Sequence edits in a minibinder designed against an Aquisalinus pyrophosphokinase

The target was 2-amino-4-hydroxy-6-hydroxymethyldihydropteridine pyrophosphokinase from Aquisalinus.

Target sequence: MIIIALGSNKSFCGQPPGEIIVKAMNALADFGTGQKRSGLYLSPAWPDPSEPPYVNAVTAFDQSHHTPEEMLAALHTIEDGFGRERAYRQNPSLRYAPRTLDLDLIAFHGERRANGPNGLHLPHPALSRRDFVLLPLQDIVPSWQHPESSLSVDEMISALPQVTATRI

Starting sequence of the 78-residue minibinder: SIEEQDARLRERLREMFHAVDDELNRPRPDLDRIDRMLEDIKALLRQMHDPEYAALVRGQIRRAELLVAYDRRMQAAQ

Structure prediction before any mutation:
């Protein structure tokens, strides 16, 4: 399974975060075969509690013609198309502003990357702590196992210290 | 003024929490460093005058502490 997490807490061109997530899933449709799409989840802002809440989702593919590195580059291109601002290069205080779209490559089959080309990390080092990834993933690929720990999605959810994400 | 002091504290706390999150997102987080950053956050929070914001930050501290405890369990099981 190839697993991509989606998140948004800022509107873009009059589109609320939920609409942005659905459109991003549509833009991803040609990236692989057998696409599965989770429902939408609402999660509290983290780490800054004063930011708007996130809408989160997960999509998954059986296979892709992309390499993991090509996939990461294509995800960044999609983010840019949804107005992902990178103004923090000119003003560091904006580094943590709300974001129109975040796309994270969570897993690419059993492939592992530690400081790979372009800084790619696979599987995503924080995936087992993120209820806003694990809950949507449970909806669509409940049998998935973490490539390093061999834990199932259900086992990773059961180990979470706190669950704050809720299905919309 | 009190409002200006709180505004500066909010910005500093935001930066410190993002540093905590950046460390948590590393493949092998330095959990002792995170604990030290959380103690620094608690110390700064004592200067905050806005009680509603302070309550939100206390919630985020507890969440970060739970994530650190989770990571310690996972590292010990390795």
């Amino acid at each position: 399974m190839i697993i991509i997490a989606l998140g948004s807490n800022k509107s873009f061109c009059g589109q609320p975060p939920g609409e942005i997530i659905v459109k991003a899933m549509n833009a991803l449709a040609d990236f692989g075969t057998g696409q599965k799409r989770s429902g939408l989840y609402l999660s509290p802002a983290w780490p800054d509690p004063s930011e708007p809440p996130y809408v989160n989702a997960v999509t998954a593919f059986d296979q892709s013609h992309h390499t993991p590195e090509e996939m990461l580059a294509a995800l960044h291109t999609i983010e840019d198309g949804f107005g992902r601002e990178r103004a923090y290069r000119q003003n560091p205080s904006l580094r943590y502003a709300p974001r129109t779209l975040d796309l994270d490559l969570i897993a690419f089959h059993g492939e592992r990357r530690a400081n790979g080309p372009n800084g790619l990390h696979l599987p995503h080092p924080a995936l087992s702590r993120r209820d806003f990834v694990l809950l949507p993933l449970q909806d669509i690929v409940p049998s998935w196992q973490h490539p390093e720990s061999s834990l199932s999605v259900d086992e990773m959810i059961s180990a979470l210290p706190q669950v704050t994400a809720t299905r919309i | 003024s009190i409002e200006e002091q709180d505004a500066r504290l909010r910005e500093r706390l935001r930066e410190m929490f993002h540093a905590v999150d950046d460390e948590l997102n590393r493949p092998r987080p330095d959990l002792d460093r995170i604990d030290r950053m959380l103690e620094d956050i608690k110390a700064l929070l004592r200067q905050m005058h806005d009680p509603e914001y302070a309550a939100l930050v206390r919630g985020q501290i507890r969440r970060a502490e739970l994530l650190v405890a989770y990571d310690r369990r996972m590292q010990a099981a390795q």

All structures and binding changes described here came from computational assessment of predicted interfaces, and none was measured.

In the first round, Glu3 to Ala was introduced into the starting design, and the predicted verdict for binding was no change. This position, near the beginning of the binder's first helix, made no lasting contact with the target as either residue, so removing its charge presumably cost the interface nothing. The starting design remained the current lead.

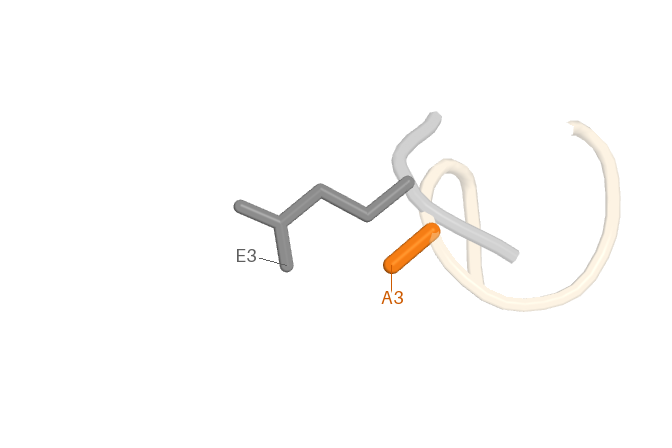
Glu3 to Ala, with no target residue near enough to draw; in the close-ups, the old side chain is gray, the new one orange and target residues blue. Each close-up shows one of several predicted models, with close polar atoms joined by dashes; the description keeps to bonds found in a majority of the models.

Applied to the current lead in round 2, Phe17 to Lys strongly disfavored binding in the model. Phe17, in the first helix, had rested against the target's Pro47, whereas the lysine variant could not be placed reliably on the target. A proline ring offers a nonpolar surface and nothing to compensate a charge, which probably made lysine a poor partner. The edit was discarded.

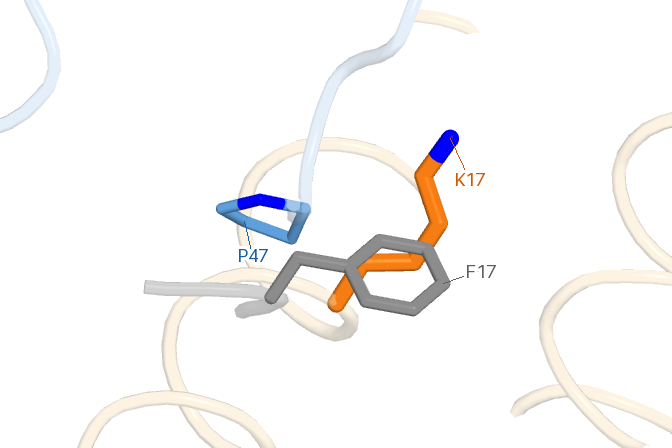
Phe17 to Lys, shown with the target's Pro47.

The round 3 variant, combining Asp21 to Glu, Leu24 to Glu and Arg63 to Lys, was predicted to lose affinity for the target. In the first helix, Asp21 had hydrogen-bonded to the target's Trp46 and lain against both it and Pro47, while the backbone of Leu24 had hydrogen-bonded to the target's Arg129. Arg63, in the third helix, had also leaned on Trp46. The variant's binding mode was uncertain, so the loss could not be traced to any one edit, and none was kept.

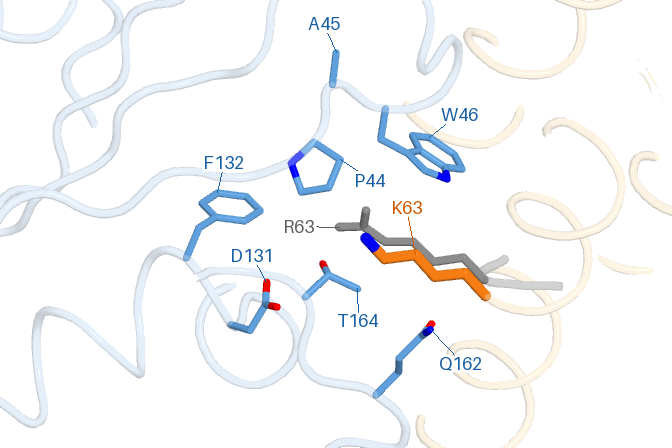
Arg63 to Lys, shown with the target's Pro44, Ala45, Trp46, Asp131, Phe132, Gln162 and Thr164.

Upon the edit of Asp22 to Glu in round 4, the complex was predicted to form about as readily as before. Asp22, in the first helix, had formed a salt bridge with the target's Arg95, but the longer glutamate found no consistent partner. The bridge therefore seemed dispensable, as ion pairs exposed to water often are. The current lead was unchanged.

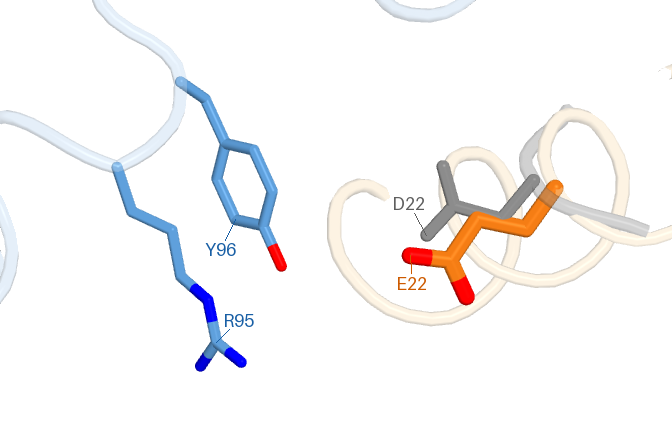
Asp22 to Glu, shown with the target's Arg95 and Tyr96.

Round 5 compared Asp21 to Phe with the current lead, and predicted binding was far weaker. The aspartate's hydrogen bond and close fit at the target's Trp46 and Pro47 gave way to a complex with no dependable arrangement. Phenylalanine is much larger and cannot accept that bond, suggesting that the site needed a compact polar group despite the nonpolar rings around it. Asp21 was retained.

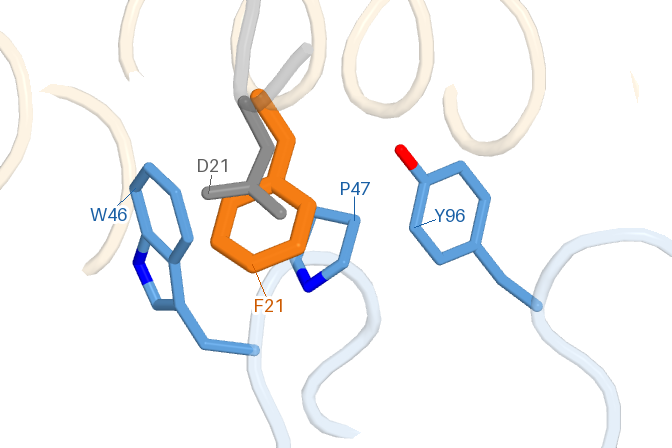
Asp21 to Phe, shown with the target's Trp46, Pro47 and Tyr96.

In round 6, the Leu67 to Met variant behaved in the model as an improved binder. Both side chains reached from the third helix to the target's Trp46 and Arg129, but the surrounding contacts shifted. The binder's Leu24 now nestled against Arg129, its Ala64 met Trp46, and its Arg63 hydrogen-bonded to the backbone of the target's Ala45, while its Leu66 lost contact with the target's Pro161. The flexible, unbranched methionine may have let the helices settle more closely. This variant became the current lead.

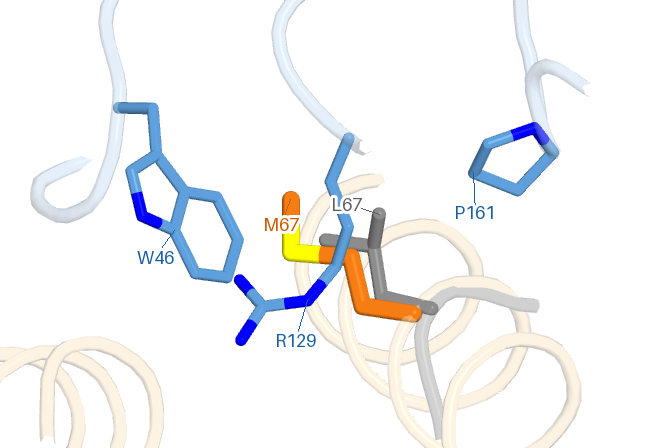
Leu67 to Met, shown with the target's Trp46, Arg129 and Pro161.

When Met74 to Lys was introduced in round 7, the computed verdict was essentially no change. Met74, late in the third helix, had not engaged the target consistently, and lysine only grazed the target's Ser128. The binder's Ala64 also slipped from the target's Trp46, without evident cost. Position 74 appeared peripheral enough to tolerate a charge, and the edit was not carried forward.

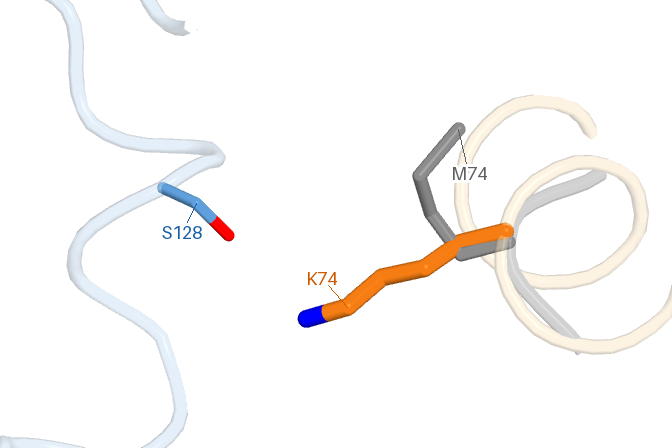
Met74 to Lys, shown with the target's Ser128.

Applied together in round 8, Pro29 to Leu, Leu56 to Met and Tyr70 to Phe greatly disfavored predicted binding. The edited positions kept their partners on the target: loop residue 29 still brushed Arg129, and in the third helix residue 56 still met Pro49 and residue 70 still covered Arg129, Ala159 and Pro161. Elsewhere, the binder's Asp21 and Leu24 lost their packing against Trp46 and Arg129, respectively. Removing a proline may have loosened the neighboring first helix, but the edits were not separated in this round, and all were dropped.

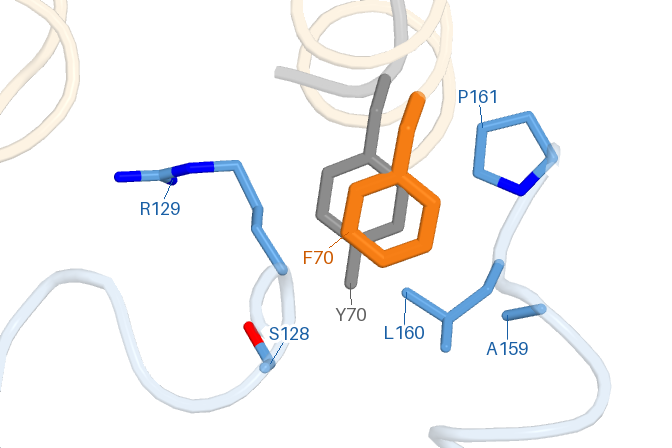
Tyr70 to Phe, shown with the target's Ser128, Arg129, Ala159, Leu160 and Pro161.

The Phe17 to Leu variant of round 9 was predicted to gain affinity for the target. Leucine lay against the target's Pro47 as phenylalanine had, and the only other difference was that the binder's Ala64 drew back from the target's Trp46, so the contacts did not explain the gain. Together with the lysine result, it suggested that position 17 needed a nonpolar side chain and that a smaller aliphatic one fitted better. The variant became the current lead, carrying Leu17 and Met67.

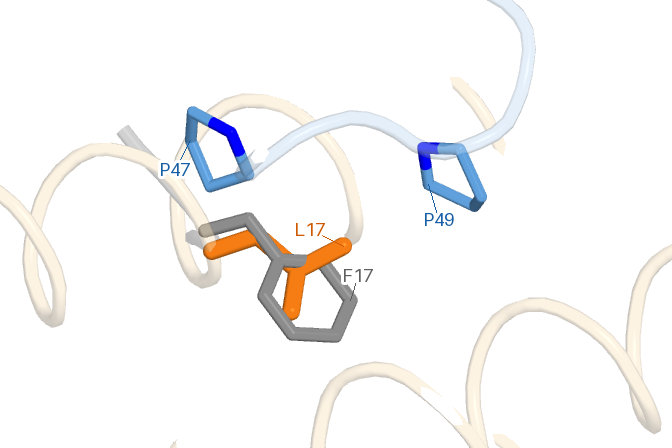
Phe17 to Leu, shown with the target's Pro47 and Pro49.

Upon the edit of Arg63 to Glu in round 10, the modelled complex formed less readily. Arginine had lain along the target's Trp46 and Gln162 while hydrogen-bonding to the backbone of Ala45. Glutamate stayed against Trp46 and hydrogen-bonded to Gln162, and the binder's Leu66 regained the target's Pro161, but the Ala45 bond disappeared. A carboxylate cannot donate a hydrogen bond to a backbone carbonyl, which may account for the loss. The edit was rejected.

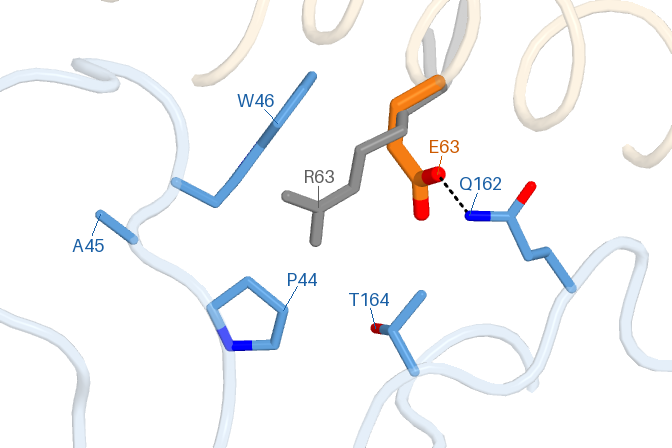
Arg63 to Glu, shown with the target's Pro44, Ala45, Trp46, Gln162 and Thr164.

Round 11 set Arg63 to Leu against the current lead, and computed binding was weaker. Leucine preserved the packing with the target's Trp46 and Gln162 but could not bond to Ala45. Nearby, the binder's Leu66 traded Gln162 for the target's Pro161, from which the binder's Tyr70 withdrew. Since acidic and nonpolar replacements both fell short, arginine's long reach and hydrogen-bonding tip seemed to matter beyond simple packing. Arg63 stayed.

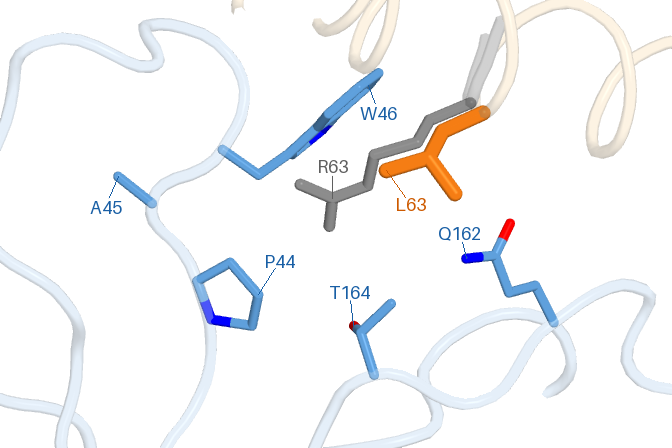
Arg63 to Leu, shown with the target's Pro44, Ala45, Trp46, Gln162 and Thr164.

In round 12, the Leu56 to Met variant behaved in the prediction as a binder equivalent to the current lead. Either side chain rested on the target's Pro49, which apparently accepted both medium-sized nonpolar partners. This made the same edit an unlikely sole cause of the large loss in round 8, although the background now differed at position 17. Leu56 was kept.

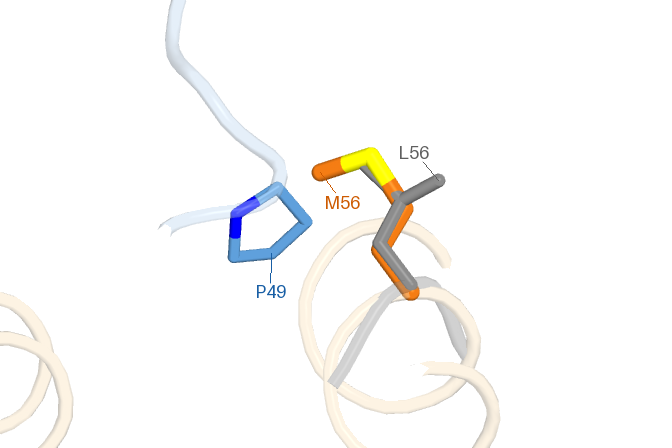
Leu56 to Met, shown with the target's Pro49.

When Val57 to Phe was introduced in round 13, the predicted verdict for binding was impairment. Valine, in the third helix, had only skimmed the target's Pro49; phenylalanine pressed against it, and the binder's Asp22 gained a hydrogen bond to the target's Tyr96. These added contacts did not explain the decline, though the bulky ring may have strained the local fit. The edit was not adopted.

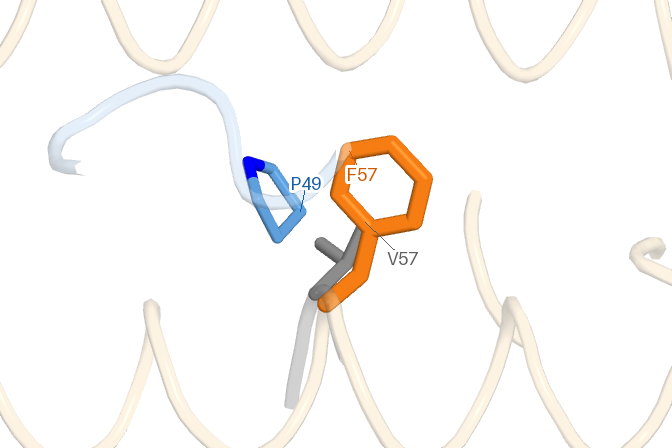
Val57 to Phe, shown with the target's Pro49.

Applied jointly to the current lead in round 14, Arg33 to Leu, Ala64 to Gly and Tyr70 to His favored binding in the model. Position 33, in the second helix, had no sustained target contact before or after, and position 64 remained at the fringe of the target's Trp46. Where tyrosine had covered the target's Arg129, Ala159 and Pro161, the smaller histidine lay against Ser128, Leu160 and Pro161, and the binder's Leu66 also reached Pro161. This repacking was a plausible source of the gain, but no edit was tested alone. All three passed into the new current lead.

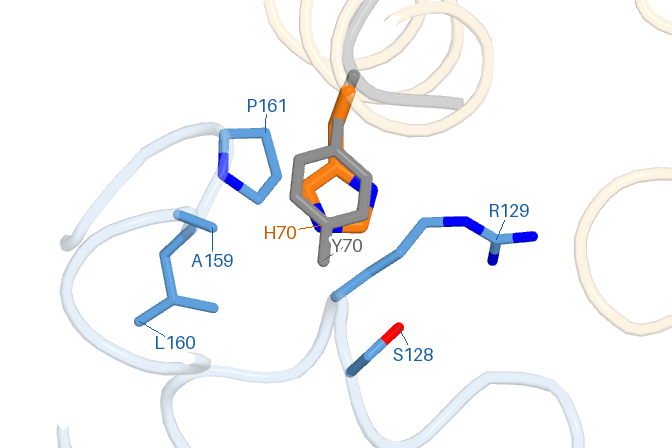
Tyr70 to His, shown with the target's Ser128, Arg129, Ala159, Leu160 and Pro161.

The Asp22 to Glu variant of round 15 was expected to keep roughly the affinity of the current lead. In this background, either acid made only glancing contact with the target's Tyr96. As in round 4, the length of the side chain seemed to matter little, and Asp22 remained.

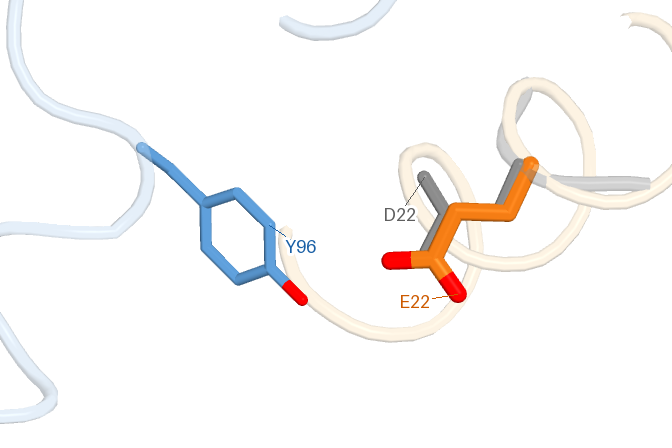
Asp22 to Glu, shown with the target's Tyr96.

Upon the edit of Asp21 to Tyr in round 16, the complex was predicted to form less readily. Tyrosine maintained the packing with the target's Trp46 and Pro47 but exchanged the hydrogen bond to Trp46 for one to the target's Arg130. The binder's Val20 and Leu24 also came against Trp46, and the backbone of its Gln60 bonded to that residue. As with phenylalanine, an aromatic ring apparently could not make up for the small acid and its direct bond. The edit was discarded.

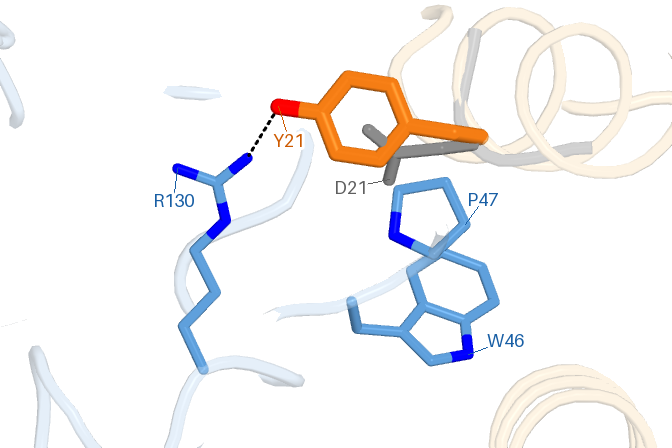
Asp21 to Tyr, shown with the target's Trp46, Pro47 and Arg130.

The best design overall was that of round 14, carrying Phe17 to Leu, Arg33 to Leu, Ala64 to Gly, Leu67 to Met and Tyr70 to His. Its interface was modelled with confidence, and its predicted binding was far better than that of the starting design.

Final sequence: SIEEQDARLRERLREMLHAVDDELNRPRPDLDLIDRMLEDIKALLRQMHDPEYAALVRGQIRRGELMVAHDRRMQAAQ

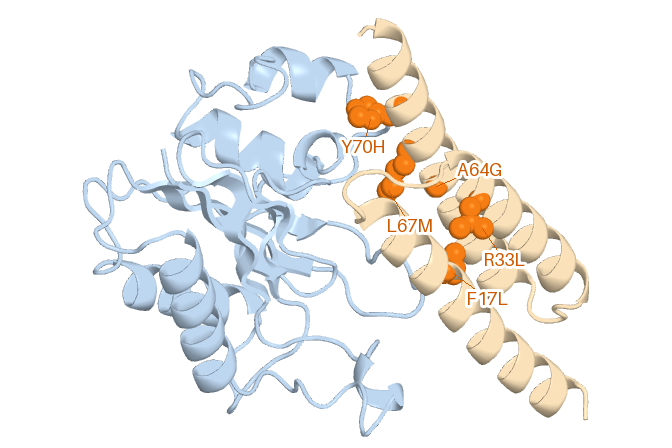
The whole final complex, with the target in pale blue, the binder in pale orange and side chains differing from the start as orange spheres.

Overall, the predictions favored a binder whose first and third helices enclosed the target's loop from Ala45 to Pro49. They preferred a small hydrogen-bonding acid at binder position 21 beside Trp46, leucine at 17 against Pro47, arginine at 63 reaching the Ala45 backbone, and flexible methionine at 67 between Trp46 and Arg129. Leucine or methionine served equally at 56 against Pro49. Histidine at 70, near the target's Ser128, Leu160 and Pro161, was favored only as part of a combined edit.

Other contacts in the final model were never varied. The binder's Gln60 bonded to the target backbone at Ala45 and Pro47, Asn25 to Arg130, and Arg73 to the Ala159 backbone, while Asp71 formed a salt bridge with Arg129. Binder positions 3, 22 and 74 tolerated the edits tried. The predictions argued against lysine at 17, aromatic rings at 21 or 57, and glutamate or leucine at 63, and they favored a close fit with well-placed hydrogen bonds over extra contact gained through bulk.